The target is a site-specific integrase from Gammaproteobacteria.

Target sequence: MAKFAKPAKQAASVMKSLQGTHIRSVGTVRNYEQRLVRITAYLQEHRLGSLREMTPARALEYLRHRAIIVGQKTLDMERQALQAMMQHVTHQLTPGQTLECWR

Starting minibinder sequence: MSASEREELLAAFRELKETVRRHPELVSRLSESSRSLLSFILDAPDEVLERLENEPGSEDAEEAFRNYSRHVPELLRSLRIFIARNQ

Co-folded model of the target and the binder:
Amino acid sequence: MAKFAKPAKQAASVMKSLQGTHIRSVGTVRNYEQRLVRITAYLQEHRLGSLREMTPARALEYLRHRAIIVGQKTLDMERQALQAMMQHVTHQLTPGQTLECWR
Amino acid sequence: MSASEREELLAAFRELKETVRRHPELVSRLSESSRSLLSFILDAPDEVLERLENEPGSEDAEEAFRNYSRHVPELLRSLRIFIARNQ
């Protein structure tokens, strides 16, 4: 059974890898990091692996379930953070692919 | 959120939780997707209710409460039907 770093460390690692992208707002960086901490905690609680290993299919399942217990604003922020990670850090989404349209 | 709406949600949630507790073998036979959704809903009520208390006036928190309040009774009904068919 693999052991993973704490959620805050995993999220910070992803955000460090996002440096040099076109994300220019400190507020956006902080917002994404906060969302990724929560997402990583969820993955650890359910033994679903590390943040960087999260697939688009798993991310969509997460978002569909989150829609039941959060509002649209929170859901959009979580989707945007996952999109940024999967497009620019893990490269699991190609340019032009979005989580809303991923199949 | 009225006190009546909160109490109705908590009553439905308690019934859902008790139903799951009473039928662990049938719950284990649900699809992976259904078990994941059930787990998500069973873990959520503190988050939903605490947000209403901690973020007064938040439209996002109220939307979350309305969404959750709609889904819990529906899931309870579906689970009861599944149990009745498999006993």

All structures and binding outcomes here are computed predictions, and none comes from an experiment.

## Design 1: L37->T + N67->L

With L37->T + N67->L, the binder scores far below the starting design, which remains the parent. In the parent, L37 on helix 3 rests against target H65, while N67 on helix 4 touches target I68 and hydrogen-bonds to the backbone of target A67. The variant cannot be placed reliably. Threonine offers less nonpolar surface and a leucine side chain cannot hydrogen-bond, so either edit could be responsible.

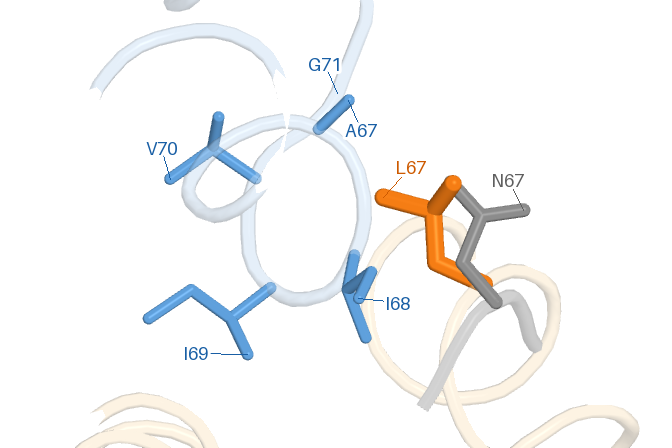
N67->L laid onto the parent's pose, with the old side chain gray, the new one orange, and target A67, I68, I69, V70 and G71 blue. These views use one predicted model apiece and draw its polar contacts as dashes; some don't hold up in repeat predictions, and the text doesn't count them.

## Design 2: D60->S

Predicted affinity falls with D60->S. The parent's D60, on helix 4, hydrogen-bonds to the target backbone at G71, K73 and T74, and to the T74 side chain. The variant has no dependable pose, but a short, neutral serine probably cannot stand in for a carboxylate that accepts several hydrogen bonds at once.

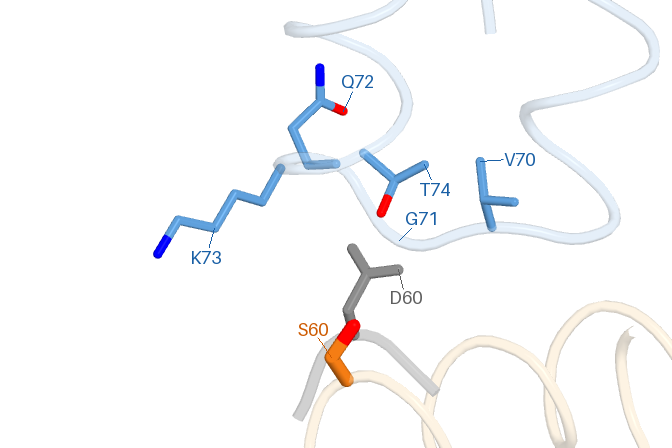
D60->S beside target G71, K73 and T74.

## Design 3: H71->W

H71->W scores below the parent. The binder's H71 lies on helix 4 against target I68. Tryptophan could in principle cover more of that nonpolar side chain, but the model finds no convincing way to dock the variant, perhaps because the larger ring lacks room.

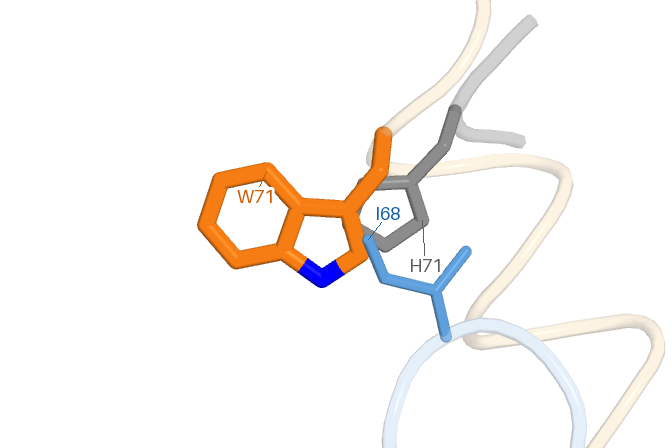
H71->W next to target I68.

## Design 4: S36->L + A64->G

S36->L + A64->G raises predicted affinity sharply, and this design becomes the parent. On helix 3, S36 only grazes target Y42, E61 and H65, whereas leucine settles against target H46, L48 and H65. On helix 4, glycine gives up alanine's packing against target V70, while the binder's D60 gains a backbone-to-backbone hydrogen bond with target G71 and packing against T74. The binder's E63 loses its bond to the backbone of target Q72.

Leucine plausibly fills an unused patch, and glycine may let helix 4 sit closer, but their shares of the gain cannot be separated.

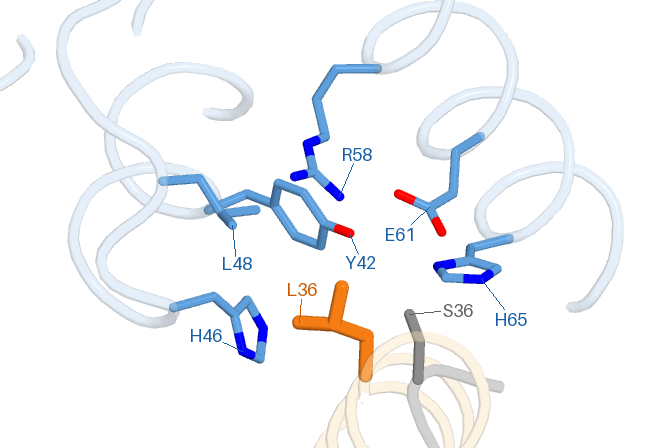
S36->L among target Y42, H46, L48, E61 and H65.

## Design 5: F40->W

The F40->W design scores below its new parent. On helix 3, F40 lies across target H65, R66 and I69. Tryptophan keeps these partners, adds target Y42 and hydrogen-bonds to the backbone of H65, but the binder's D60 no longer packs against target T74. The bulkier ring may gain local contacts at the expense of the fit elsewhere.

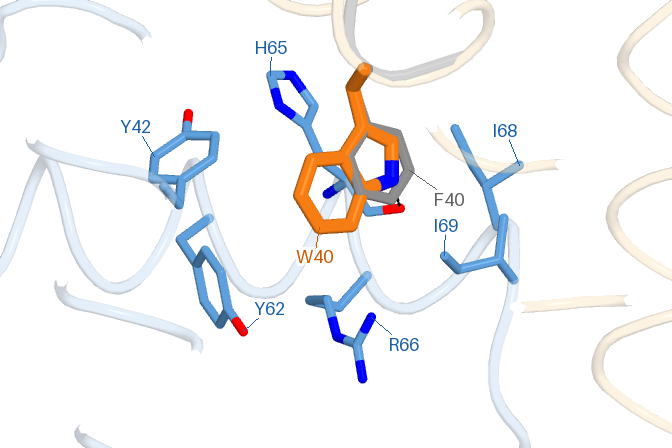
F40->W with target Y42, H65, R66 and I69.

## Design 6: I41->P

With I41->P, predicted affinity falls. The binder's I41 leans on target I68, which proline only brushes. Binder L36 also loses target H46, and F40 loses target I69, although E63 and Y68 on helix 4 gain contacts. Proline lacks the backbone NH that a helix uses for hydrogen bonding, so it probably distorts helix 3.

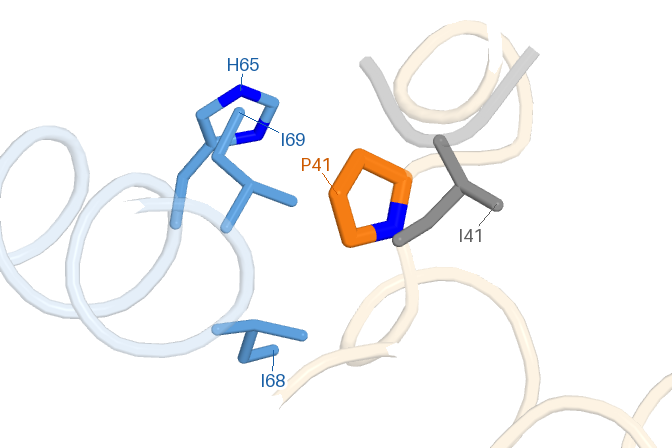
I41->P near target H65, I68 and I69.

## Design 7: G64->M

G64->M scores far below the parent. The binder's G64 sits in light contact with the target stretch from I68 to G71, where a helix ends in a loop. No reliable complex emerges with methionine, whose long side chain probably prevents helix 4 from approaching as closely.

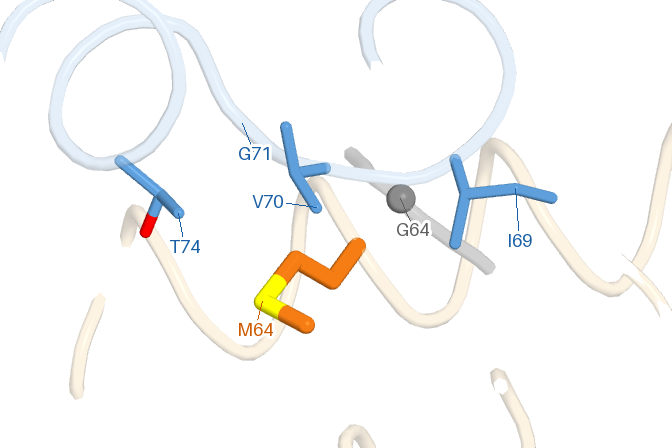
G64->M facing target I69, V70, G71 and T74.

## Design 8: D60->T

Predicted affinity falls steeply with D60->T. The parent's aspartate is hydrogen-bonded to target G71, K73 and T74, and the variant's placement is uncertain. As with serine, a hydroxyl seems a poor substitute for a carboxylate at the start of a target helix, where exposed backbone NH groups generally favor a negative charge.

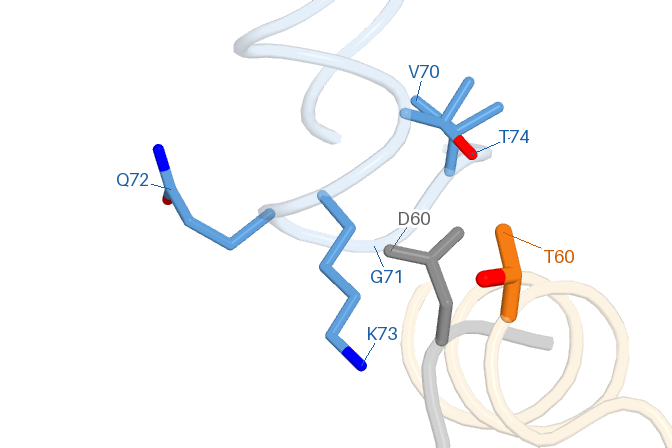
D60->T alongside the target segment from V70 to T74.

## Design 9: L37->V + E63->Q

The pair L37->V + E63->Q scores below the parent. Valine still touches target H65, as leucine does. On helix 4, glutamine keeps the contact with target G71 but trades glutamate's salt bridge to target R103 for a hydrogen bond to the backbone of Q72. The cost could come from the lost charge, or from valine's smaller size and weaker preference for helices.

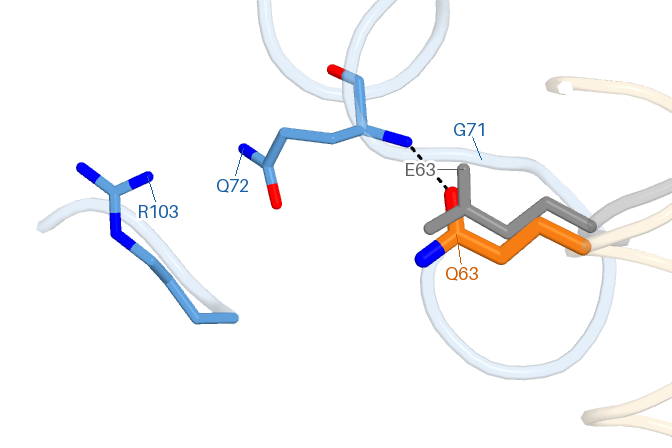
E63->Q with target G71, Q72 and R103.

## Design 10: E47->M + E63->A

E47->M + E63->A lowers predicted affinity. The parent's E47, on helix 3, forms salt bridges with target R38 and R66, while methionine merely skims R66 and I69. Alanine at binder position 63 loses the bridge to target R103 and most of the contact with G71, and binder D60 stops packing against target T74. Both edits remove charge pairs, but this design alone cannot show which matters.

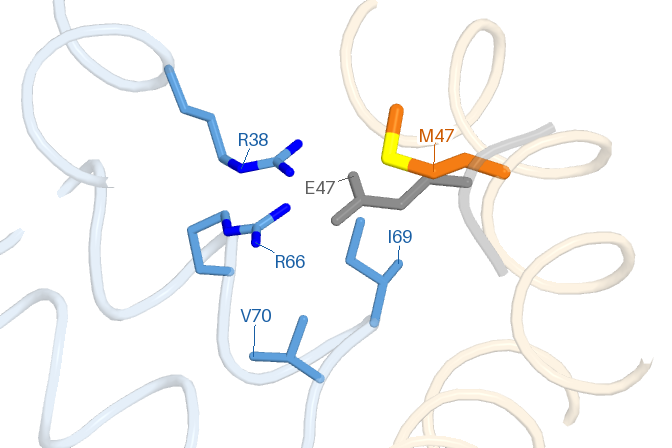
E47->M near target R38, R66 and I69.

## Design 11: S39->A + D60->Q

With S39->A + D60->Q, the design scores far below the parent. Binder position 39, on helix 3, hardly reaches target H46 with either side chain. Glutamine at 60, however, loses the aspartate's whole hydrogen-bond network, and binder N67 and Y68 lose their bonds to the target backbone. New links from binder E32 to target R58 and binder R51 to target I69 do not compensate. The contacts suggest D60->Q is the main cause.

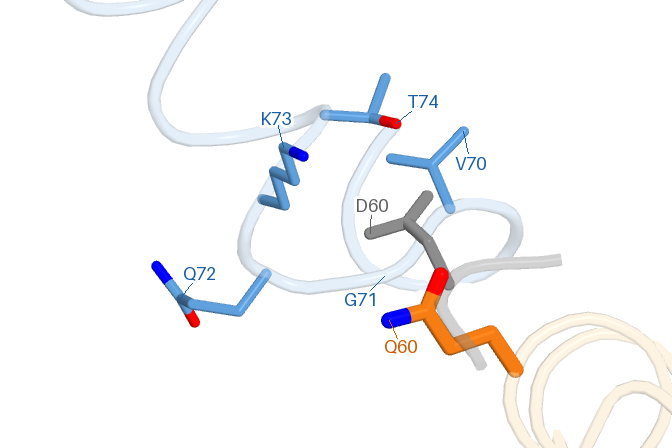
D60->Q beside target G71, K73 and T74.

## Design 12: L36->Y + E63->L

A large fall in predicted affinity follows L36->Y + E63->L. In the parent, L36 fits against target H46, L48 and H65, and E63 pairs with target R103. Tyrosine may be too large for the first site, and leucine cannot form the salt bridge at the second. Without a trustworthy pose, neither explanation can be singled out.

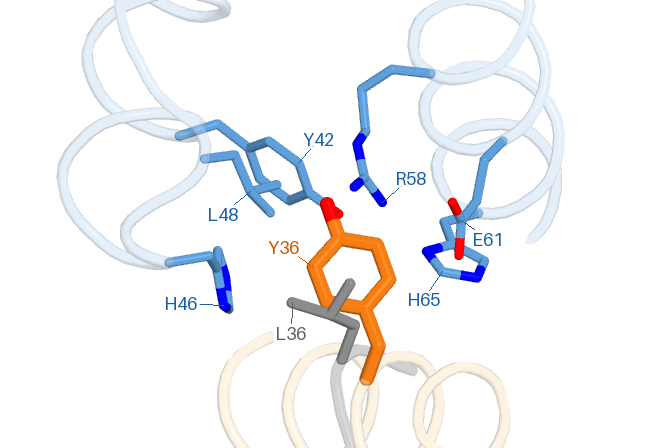
L36->Y among target Y42, H46, L48 and H65.

## Design 13: R51->E + G64->A

R51->E + G64->A scores far below the parent. Both R51, on helix 3, and G64 lightly touch target I69, V70 and G71, and the variant has no well-defined pose. The restored methyl group may crowd this loop, though the starting design accommodates it. Reversing the charge at binder position 51 may also hurt, so the result does not isolate the value of glycine.

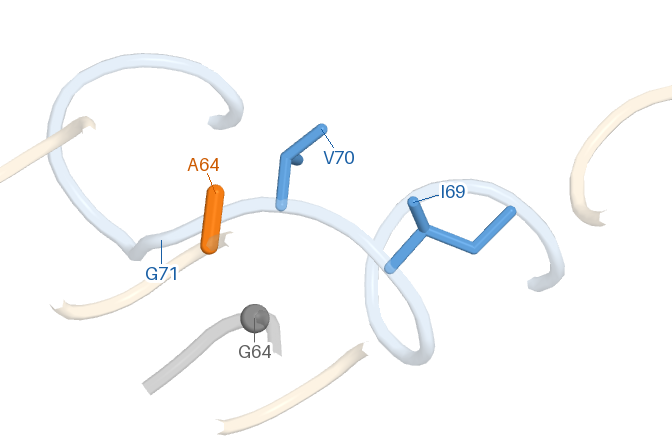
G64->A facing target I69, V70 and G71.

## Design 14: S33->N + Y68->R

Predicted affinity drops sharply with S33->N + Y68->R. The binder's S33, on helix 3, has only a glancing contact with target E61. Its Y68, on helix 4, covers target I69 and shares a backbone hydrogen bond with target I68. Putting a charge against these nonpolar residues seems the likelier problem, although the variant cannot be docked with confidence.

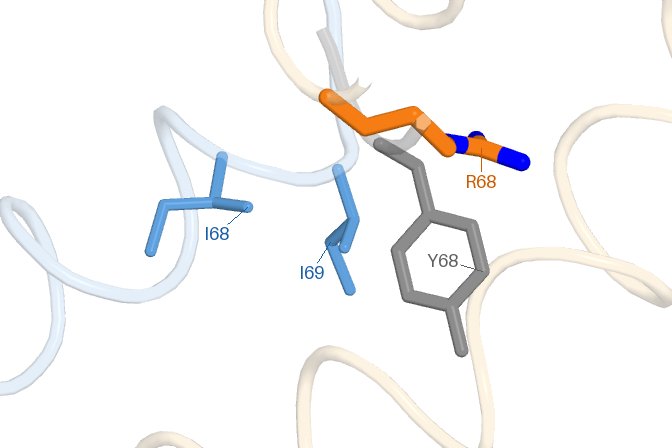
Y68->R next to target I68 and I69.

## Design 15: E47->G

E47->G scores about level with the parent and is not carried forward. The salt bridges to target R38 and R66 disappear, and glycine makes no lasting contact, while binder E63 regains its hydrogen bond to the backbone of target Q72. The bridges thus appear to add little net benefit, as is common for charge pairs exposed to water. The fall in design 10 may instead reflect E63->A or the methionine itself.

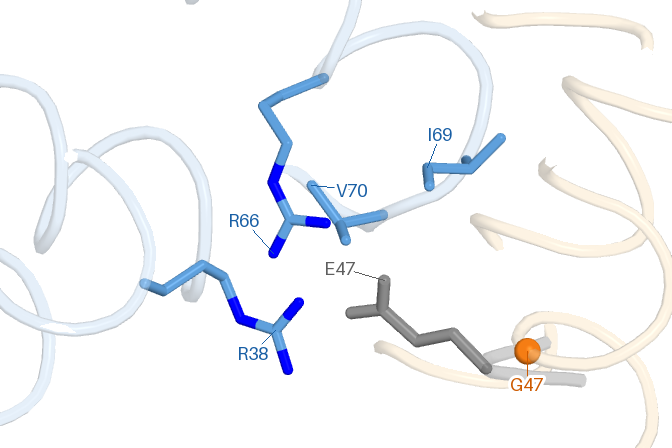
E47->G near target R38, R66 and I69.

## Design 16: E32->A + D60->R

The E32->A + D60->R design scores far below the parent. Binder E32, on helix 3, has no persistent target partner in the parent, whereas D60 engages target G71, K73 and T74. No reliable pose is found. Arginine is the probable cause, since it puts a long, positive hydrogen-bond donor where a compact acceptor fits.

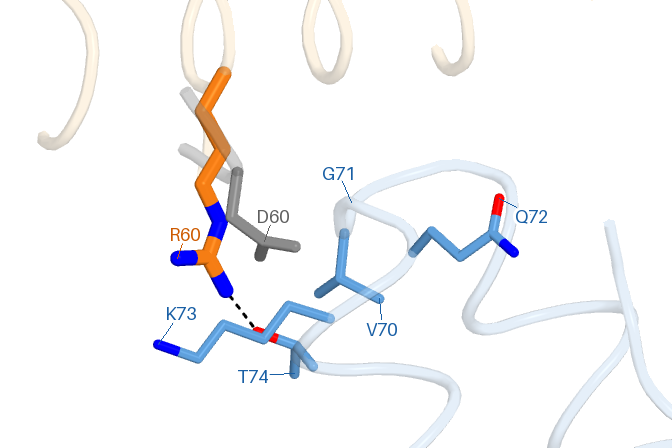
D60->R alongside target G71, Q72, K73 and T74.

## Design 17: G64->D

With G64->D, predicted affinity falls. Unlike glycine, aspartate presses on target V70 and hydrogen-bonds to T74 and the backbone of G71. Binder E32, S39 and F40 gain contacts too. However, binder I41 and V48 lose their packing against target I68 and I69 respectively, and D60 loses its backbone-to-backbone bond with target G71. The added side chain seems to shift the binder into a less favorable fit.

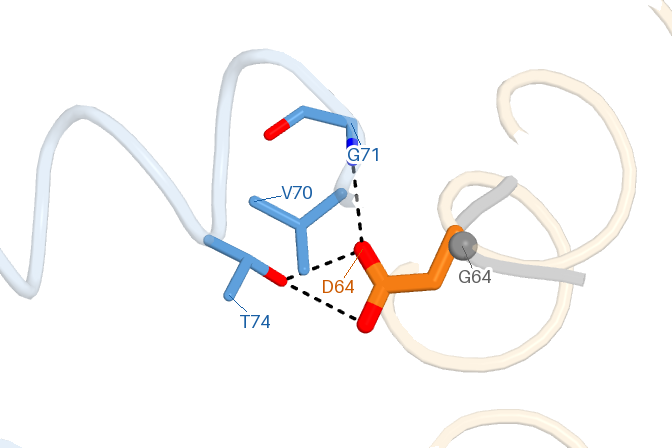
G64->D with target V70, G71 and T74, the old binder laid onto the new pose.

## Design 18: L75->M

L75->M scores above the parent and is carried forward. Neither leucine nor methionine at this helix 4 position keeps any contact with the target, so the contacts do not explain the gain. An effect on the binder's own packing is possible.

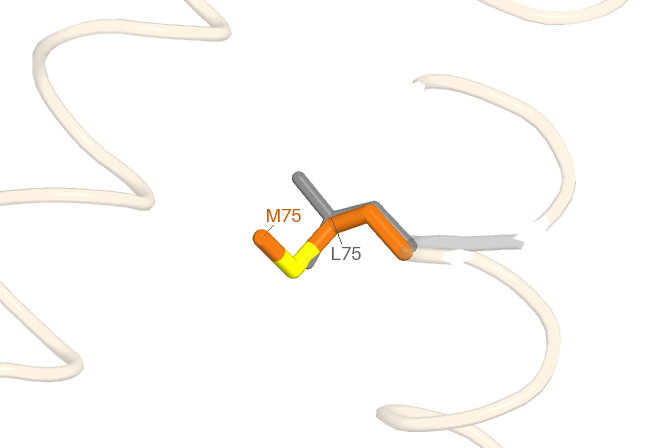
L75->M on the binder, with no target residue near enough to be drawn.

## Design 19: A44->S

Predicted affinity rises with A44->S, and the edit is kept. Both alanine and serine at this helix 3 position rest against target I69. Serine is small enough to preserve that fit, but its hydroxyl shows no new bond to the target, leaving the reason for the rise unclear.

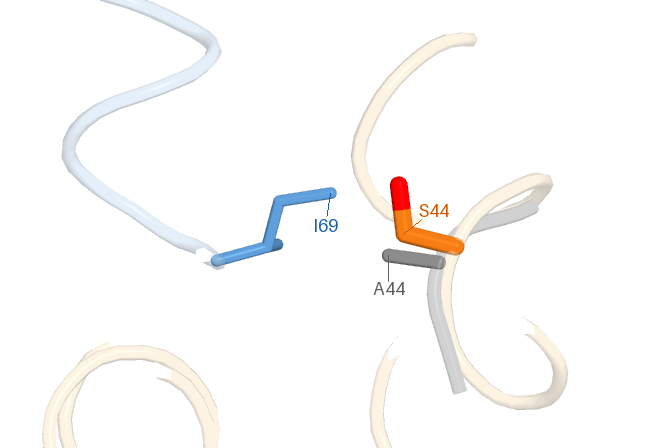
A44->S next to target I69.

## What the target favors

Design 19 is the best overall. It carries S36->L + A44->S + A64->G + L75->M, scores far above the starting design and has a confidently predicted interface.

Final sequence: MSASEREELLAAFRELKETVRRHPELVSRLSESSRLLLSFILDSPDEVLERLENEPGSEDAEEGFRNYSRHVPEMLRSLRIFIARNQ

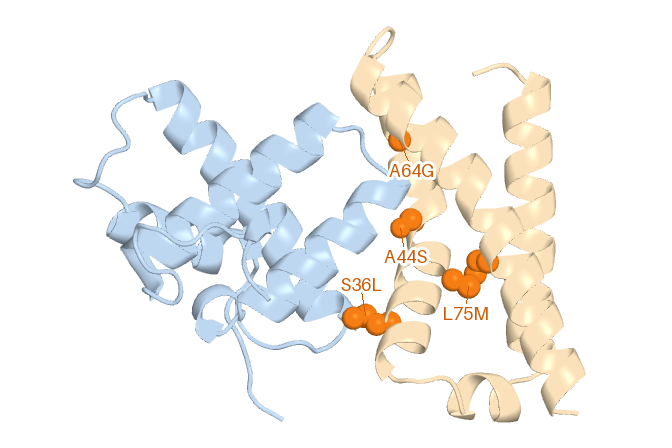
The final complex, with the target pale blue, the binder pale orange and the side chains that differ from the start as orange spheres.

The predictions favor a largely nonpolar face on binder helix 3, laid over target H65 and I69. It uses leucines at 36 and 37, phenylalanine rather than tryptophan at 40, a small serine at 44 and valine at 48. Proline at 41 is disfavored, while the salt bridges of E47 appear dispensable.

On binder helix 4, the clearest preference is for aspartate at 60, bonded to target G71, K73 and T74: every design that replaces it scores lower. Position 64 does best with glycine, though that edit arrives together with leucine at 36, and methionine and aspartate are both disfavored there. Binder E63, N67, Y68 and H71 follow the target stretch from A67 to Q72 and seem worth keeping, although only H71 is edited alone. Methionine at 75 is favored without any steady target contact.

Overall, the predictions argue against adding bulk where the fit is already close, even when it brings new hydrogen bonds, and against disturbing the binder's D60 network or its packing on target I68 and I69.